Binder mutations against a Sel1 repeat protein from Rodentibacter

The surface this binder covers is made of several helices and their neighboring loops, with aromatic and aliphatic side chains set among polar and charged ones. It belongs to a Sel1 repeat family protein from Rodentibacter, and the binder is a helical miniprotein of 79 residues. Every structure and every effect on binding described here comes from computation, not experiment.

Target sequence: MFGLFNKLFGSEENETKRTQKKIHDIVTSIENERKSKSKSRWDFDDVYRRATEEQEPTYKFLLGQIYYYGDGDIKPDYEKSIYWYTEAALSGDLPAMVHLGCFYREGDCGVEIDIEKAKYWFREAKKGGYNLNKDILEFISN

Starting binder sequence: DEEEYEELKEEIDDLFDRVEEAKEVKDKEEKEELKEEFVEIFEKLGERVKKYYDEYFGSKNANYLNYILFAVFIKLQDL

This is the structural model for those sequences.
């Protein structure tokens, strides 16, 4: 009788510890979210103006990063991220080309894996003088 | 090397916050001394981030470190 009762209901201590951990995890998540939401690294309006009105490739790349990571009130948005990385790369930004190469190779940023697109962008970065590491150089040689 | 990533991230974030706080310093000589200190810290961090990036090329962690380091660079130019 006692052993059966403990097996059926003996997890009270374990449930208490699980509940305490859940509460701690919730509180920690709320605190981290508050810190993240209140913090911005960029003046978004200025970055957007430089990318769109002044057509600065580096600021197009930066918009791609802002939409990839989020910044303050700007939520992550992979569709916009890929758009601005692509616009930066088309404008000659070498880091954007390298990021696109990685995204298509790994299927990141909401794109499907596309090895030929990945190789294309890495080769364009190399043509522009970007120093690719040995692994990427082997990848584009095939 | 998650530990190295977290250390670099924390140091870059701390520098960012210190640069932002220094904008409120009114004493011109004190602000210039802080800027000289921050530039030295930034350069040492930059060497460490470059080494990390060369080892972990294209990784999410390496890309993020470069991203937040660039934010510090821009803020330092404004200081």
């Amino acid at each position: 009788m006692f052993g059966l009762f403990n097996k059926l209901f003996g997890s009270e201590e374990n449930e208490t510890k699980r509940t305490q951990k859940k509460i701690h995890d919730i509180v920690t998540s709320i605190e981290n979210e508050r810190k993240s939401k209140s913090k911005s690294r960029w003046d978004f309006d200025d970055v957007y103006r430089r990318a769109t009105e002044e057509q600065e490739p580096t600021y197009k790349f930066l918009l791609g990063q802002i939409y990839y990571y989020g910044d303050g009130d700007i939520k992550p948005d992979y569709e916009k991220s890929i758009y601005w990385y692509t616009e930066a790369a088309l404008s000659g930004d070498l880091p954007a080309m390298v990021h696109l190469g990685c995204f298509y190779r790994e299927g990141d940023c909401g794109v499907e894996i596309d090895i030929e697109k990945a190789k294309y962008w890495f080769r364009e970065a190399k043509k522009g003088g970007y120093n690719l590491n040995k692994d990427i150089l082997e990848f584009i040689s095939n | 090397d998650e530990e190295e990533y977290e250390e670099l991230k924390e140091e870059i974030d701390d520098l960012f916050d210190r640069v932002e706080e220094a904008k409120e310093v009114k004493d011109k000589e004190e602000k210039e001394e802080l800027k000289e200190e921050f530039v030295e810290i930034f350069e040492k961090l930059g060497e460490r981030v470059k080494k990390y990036y060369d080892e972990y090329f294209g990784s999410k962690n390496a890309n993020y470190l470069n991203y937040i380091l660039f934010a510090v660079f821009i803020k330092l130019q404004d200081l």

Each design makes one mutation in the binder and is compared with the best design so far, which at first is the starting sequence.

What does F to Q at position 70, in the third helix, do to the binder's affinity for the target? Nothing meaningful; predicted affinity holds steady. The phenylalanine rests against the target's W42 and T58. In a shifted pose, glutamine keeps W42, leaves T58 and hydrogen-bonds to the target's Q65, apparently an even trade. The mutation is not kept.

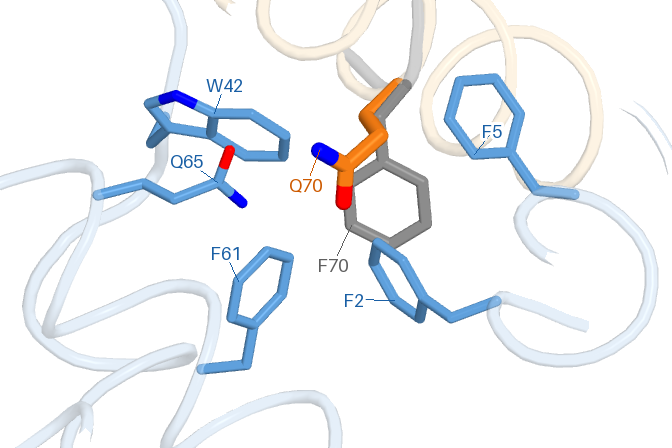
F to Q at position 70 near target W42 and Q65, with the old binder laid onto the new pose, the old side chain gray, the new one orange and target residues blue. These views use one predicted model apiece and draw its polar contacts as dashes; the discussion ignores those that don't recur across predictions.

Suppose F to M is introduced at position 57, in the loop before the third helix. What happens to binding? Predicted binding increases. Phenylalanine touches the target's V98, N133 and I136, while methionine gives up V98 and adds Y130 and L132. Its flexible chain may follow this largely nonpolar patch better than a rigid ring. The binder also shifts, and its K60 gains a hydrogen bond to the target's Y68. This becomes the best design so far, and M57 is carried forward.

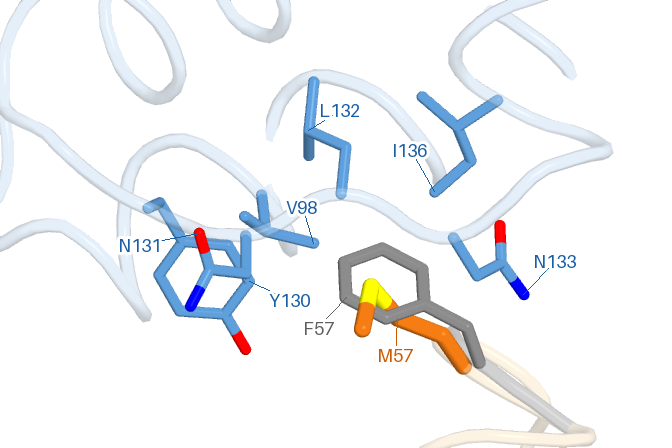
F to M at position 57 among target Y130, L132, N133 and I136, with the old binder laid onto the new pose.

What does F to W at position 16, in the first helix, do to binding? Nothing notable, by prediction. Either ring lies against the target's R41, a common pairing for aromatics and arginine, and the larger one finds no new partner. The pose shifts and the binder's Y67 loses touch with the target's L62, at no evident cost. F16 stays.

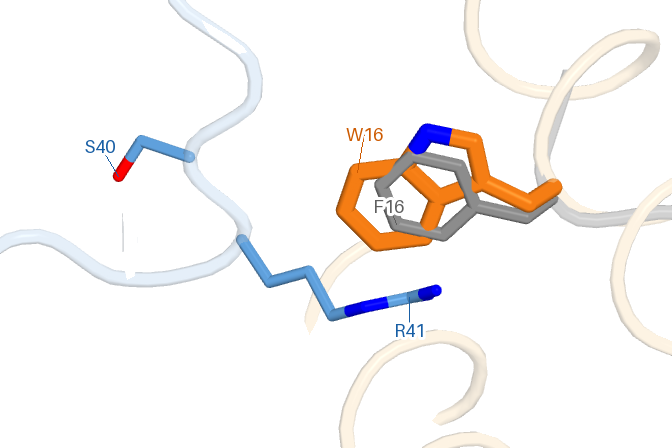
F to W at position 16 beside target S40 and R41, with the old binder laid onto the new pose.

What does N to Y at position 63, in the third helix, do to affinity? It sharply lowers predicted affinity. Asparagine sits against the target's H99, and tyrosine reaches both H99 and C102. The binder moves, and its K60 loses the hydrogen bond to the target's Y68. The ring may be too bulky for this spot, so that the added contact comes at the expense of the overall fit. N63 stays.

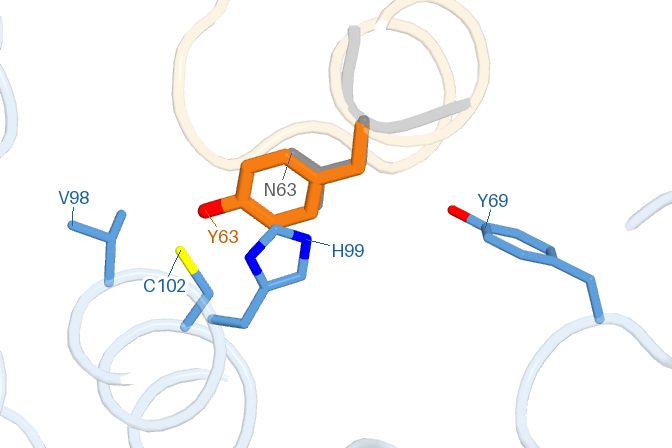
N to Y at position 63, with target Y69, V98, H99 and C102.

If K to H is introduced at position 60, early in the third helix, what happens to binding? Predicted binding stays put. Lysine makes a hydrogen bond to the target's Y68 and a salt bridge with its D108. Histidine, in a shifted pose, hydrogen-bonds to both, which suggests that a full positive charge is not required. K60 stays.

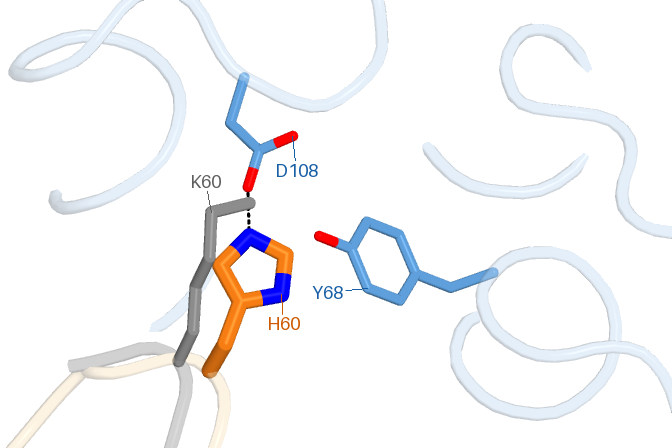
K to H at position 60, with target Y68 and D108.

What does M to Y at position 57 do to binding? It greatly weakens predicted binding. As the pose shifts, tyrosine keeps the target's Y130, N133 and I136 but loses methionine's contact with L132. A stiff ring with a polar tip may suit this patch poorly, although one lost contact hardly explains so large a drop. M57 stays.

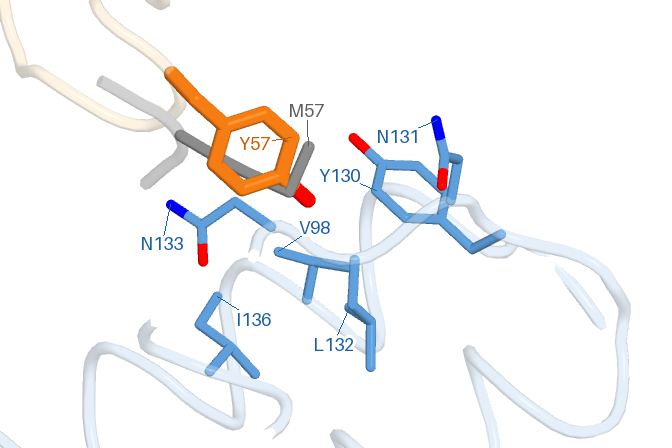
M to Y at position 57, with target Y130, L132, N133 and I136.

What does Y to K at position 64, in the third helix, do to affinity? Predicted affinity holds steady. Both residues lie against the target's Y69 and share a backbone hydrogen bond with it, so lysine's long chain seems an adequate substitute for the ring. The binder shifts and its K60 lets go of the target's Y68 and D108, without a notable penalty. Y64 stays.

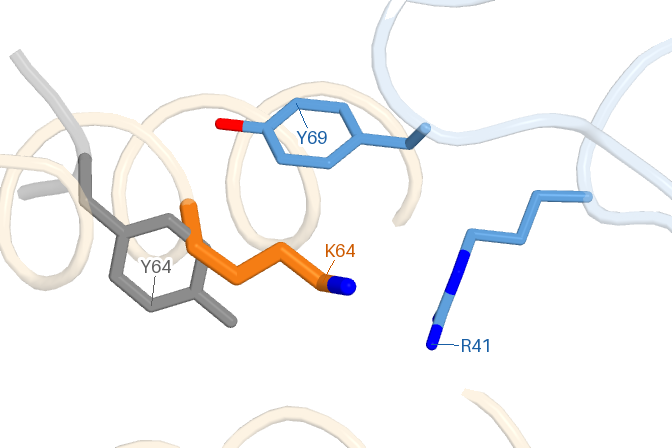
Y to K at position 64, with target R41 and Y69.

Suppose D to K is introduced at position 14, in the first helix. What happens to binding? Predicted binding stays about the same. Neither residue has a lasting contact with the target, which probably explains why reversing the charge matters so little. The pose shifts, and the bond from binder K60 to target Y68 is again lost. The mutation is set aside.

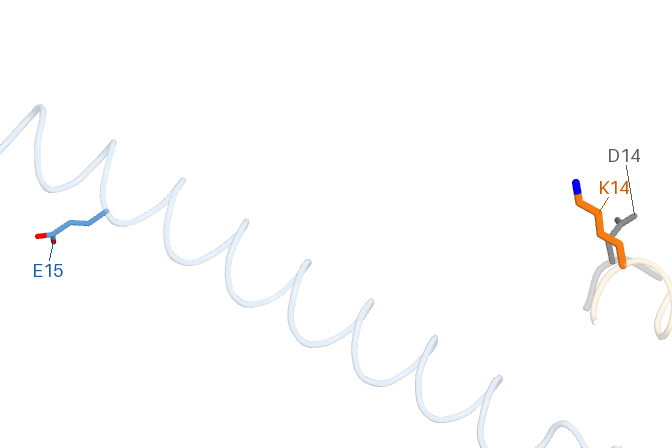
D to K at position 14, with target E15.

What does K to R at position 60 do to binding? Nothing notable is predicted. In a shifted pose, arginine keeps the hydrogen bond to the target's Y68 and leans against that residue, but lacks lysine's salt bridge with D108. As with histidine, a different polar side chain seems to serve about equally well. K60 stays.

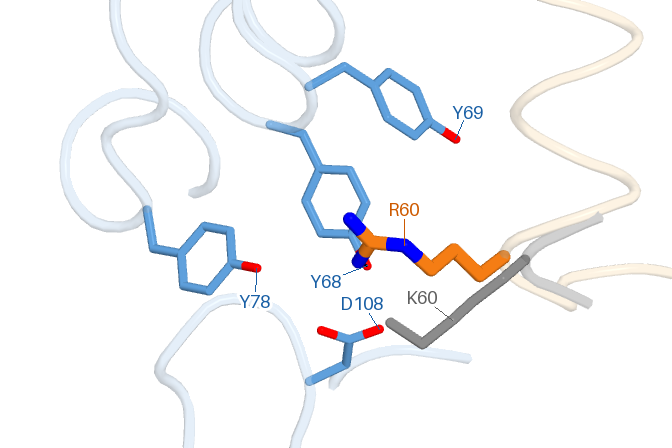
K to R at position 60, with target Y68, Y69 and D108.

What does E to F at position 43, in the second helix, do to affinity? It leaves predicted affinity much as it was. Glutamate has no stable partner on the target, and the nonpolar ring finds none either. The binder shifts and its K60 loses both the target's Y68 and D108, a further sign that those links are dispensable. E43 stays.

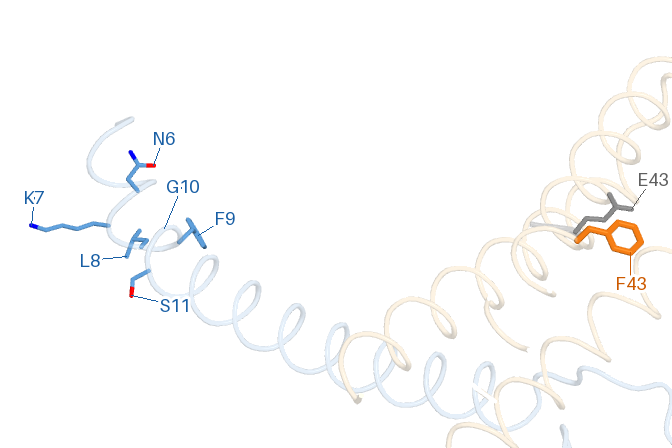
E to F at position 43, with target residues N6 through S11.

If Y to L is introduced at position 67, in the third helix, what happens to binding? Predicted binding decreases. Tyrosine hydrogen-bonds to the target's W42 and nestles against W42, L62, Q65 and Y69. Leucine is shorter and has no hydroxyl, and it loses both the hydrogen bond and L62, a likely source of the decline.

The pose changes too. The binder's K9 comes close to the like-charged R41 of the target, and its K60 trades its earlier bonds to the target's Y68 and D108 for a looser contact with Y68 and a backbone hydrogen bond with Y69. Y67 stays.

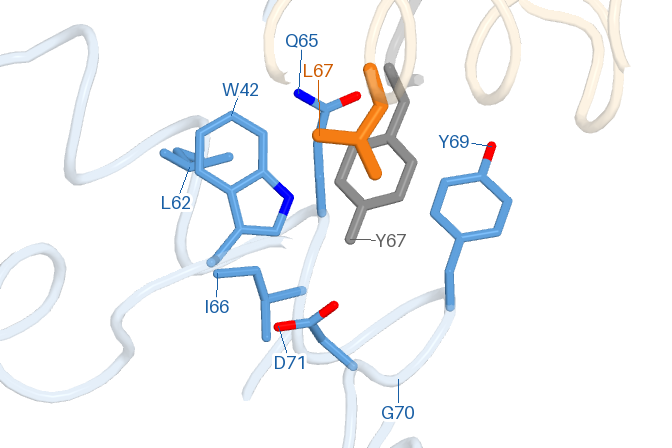
Y to L at position 67, with target W42, L62, Q65 and Y69.

What does K to R at position 44, in the second helix, do to binding? Predicted binding holds steady. The pose shifts, but the charge is conserved and neither side chain consistently reaches the target. K44 stays.

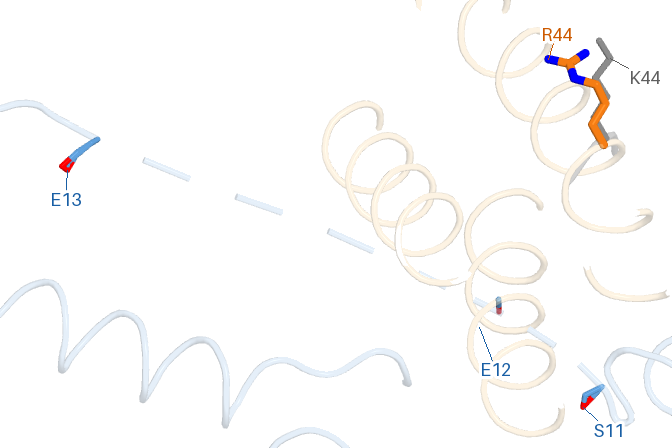
K to R at position 44, with target S11, E12 and E13.

What does I to V at position 68, in the third helix, do to affinity? Nothing meaningful, by prediction. Valine is one carbon smaller yet still touches the target's R41, and the pose is unchanged. The extra carbon appears to add little. The binder keeps I68.

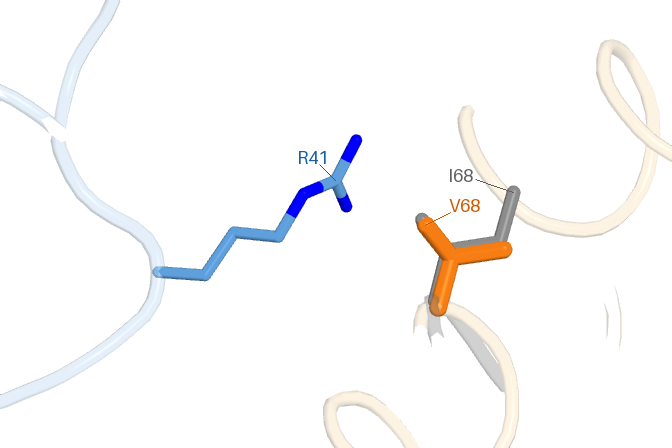
I to V at position 68, with target R41.

Suppose F to W is introduced at position 73, in the third helix. What happens to binding? Predicted binding stays put. Phenylalanine touches F5, near the target's N terminus, while tryptophan, in a shifted pose, makes no lasting contact. The pairing with F5 therefore seems to contribute little. F73 stays.

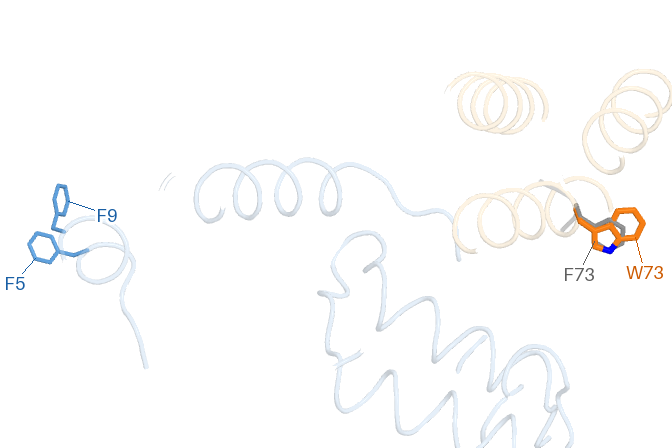
F to W at position 73, with target F5 and F9.

What does I to V at position 74, in the third helix, do to binding? Predicted binding is about the same. The binder shifts, but both branched, nonpolar side chains meet the target's W42, and the smaller seems sufficient. I74 stays.

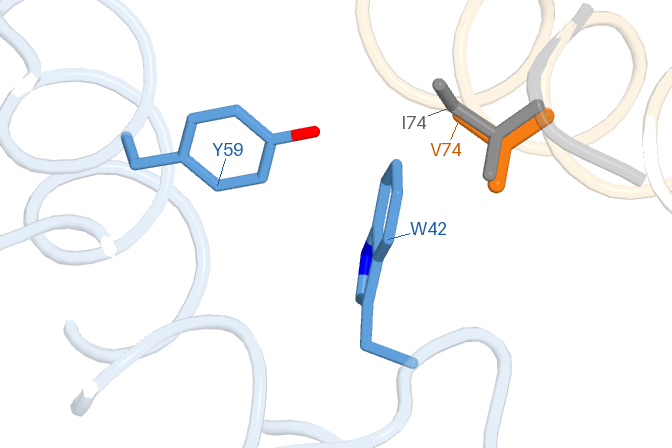
I to V at position 74, with target W42 and Y59.

What does M to W at position 57 do to affinity? It lowers predicted affinity. In a shifted pose, tryptophan keeps the target's L132, N133 and I136 and exchanges Y130 for V98. It costs less than the smaller tyrosine, so size alone is not the explanation. All three aromatic residues trail methionine, which points to an advantage for a slender, adaptable chain. M57 stays.

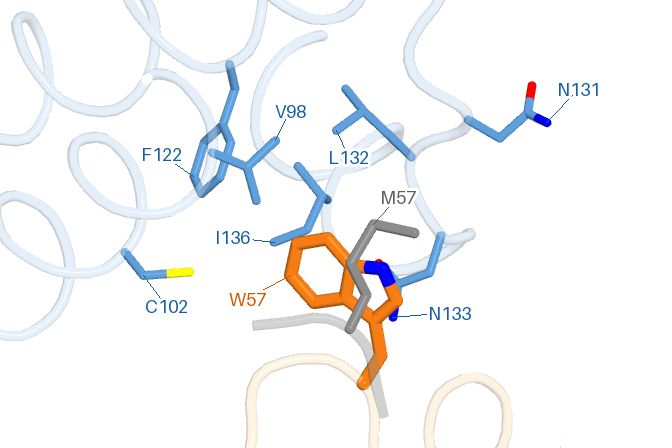
M to W at position 57, with target V98, L132, N133 and I136.

If D to E is introduced at position 14, what happens to binding? Predicted binding hardly changes. The pose shifts, but the longer acid, like aspartate and lysine, has no regular partner on the target. D14 stays.

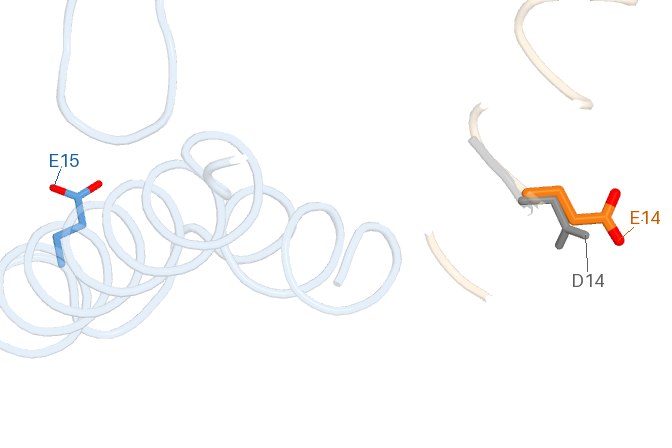
D to E at position 14, with target E15.

What does Y to E at position 67 do to binding? It severely weakens predicted binding, and the complex can no longer be modelled with confidence, so no new contacts can be described. Glutamate removes the ring that fits among the target's W42, L62, Q65 and Y69. Burying a negative charge in that largely nonpolar space would be costly, which may be why it fares worse than leucine. Y67 stays.

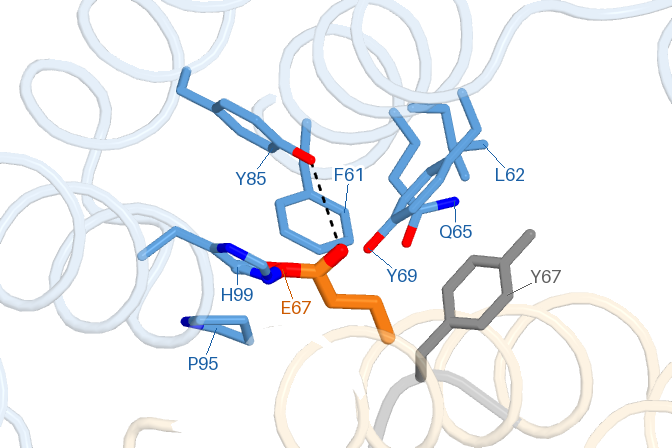
Y to E at position 67, with target L62, Q65 and Y69.

What does F to R at position 70 do to affinity? It raises predicted affinity. In the best design so far, phenylalanine touches the target's F2, W42 and T58. Arginine leaves F2, lies along W42 and L62, and hydrogen-bonds to both the side chain and the backbone of T58. The binder shifts, and its K60 loses the bond to the target's Y68.

Glutamine brought no gain here, so polarity alone seems insufficient. Arginine probably succeeds because it is long enough to cover nonpolar surface while offering its hydrogen-bond donors to T58. The mutation is kept.

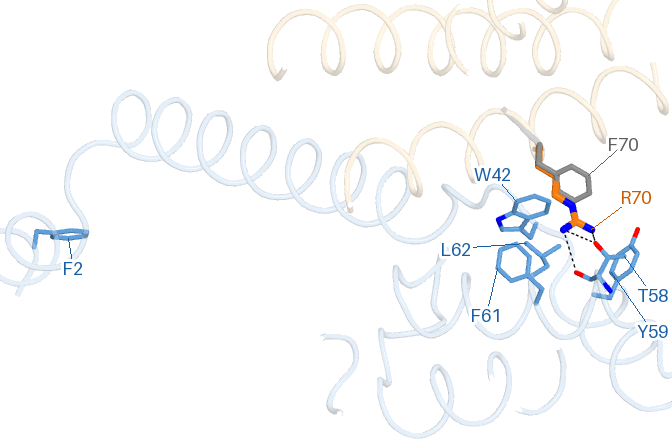
F to R at position 70, with target F2, W42, T58 and L62.

The best design overall thus carries F to M at position 57 and F to R at position 70. It is predicted to bind far better than the starting design, and its interface is modelled with confidence.

Final binder sequence: DEEEYEELKEEIDDLFDRVEEAKEVKDKEEKEELKEEFVEIFEKLGERVKKYYDEYMGSKNANYLNYILRAVFIKLQDL

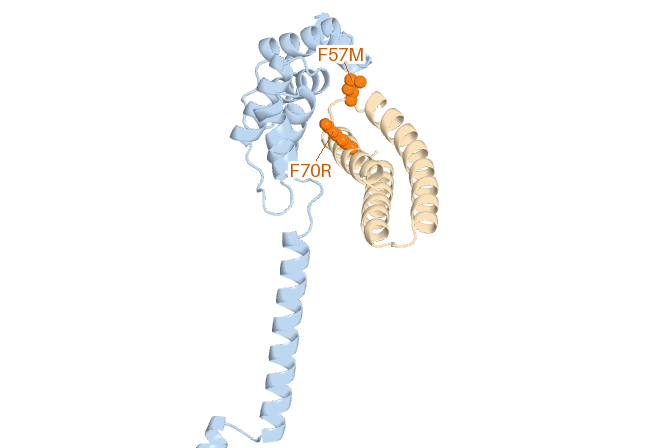
The whole final complex, with the target pale blue, the binder pale orange and the side chains that differ from the start as orange spheres.

For this target, the predictions favor an interface built on the binder's third helix and the loop before it. They favor tyrosine at position 67, fitted among the target's W42, L62, Q65 and Y69 and hydrogen-bonded to W42. At position 70 they favor arginine, which reaches the target's T58, and at position 57 flexible methionine against the target's Y130, L132, N133 and I136. At position 63 they favor keeping the compact asparagine, which hydrogen-bonds to the target's H99 in the final model.

Around these, the binder's D13 forms a salt bridge with the target's R41, and its F16, I68, A71 and I74 cover the target's R41 and W42. D13 and A71 are never varied, so their importance is untested. The computed outcomes leave room for either aromatic tried at position 16, valine at 68 or 74, histidine or arginine at 60, and lysine at 64, while the changes at 14, 43, 44 and 73 make little difference. What the predictions disfavor is an aromatic ring at position 57, a bulky tyrosine at 63, and replacing the tyrosine at 67 with leucine or, above all, with negatively charged glutamate.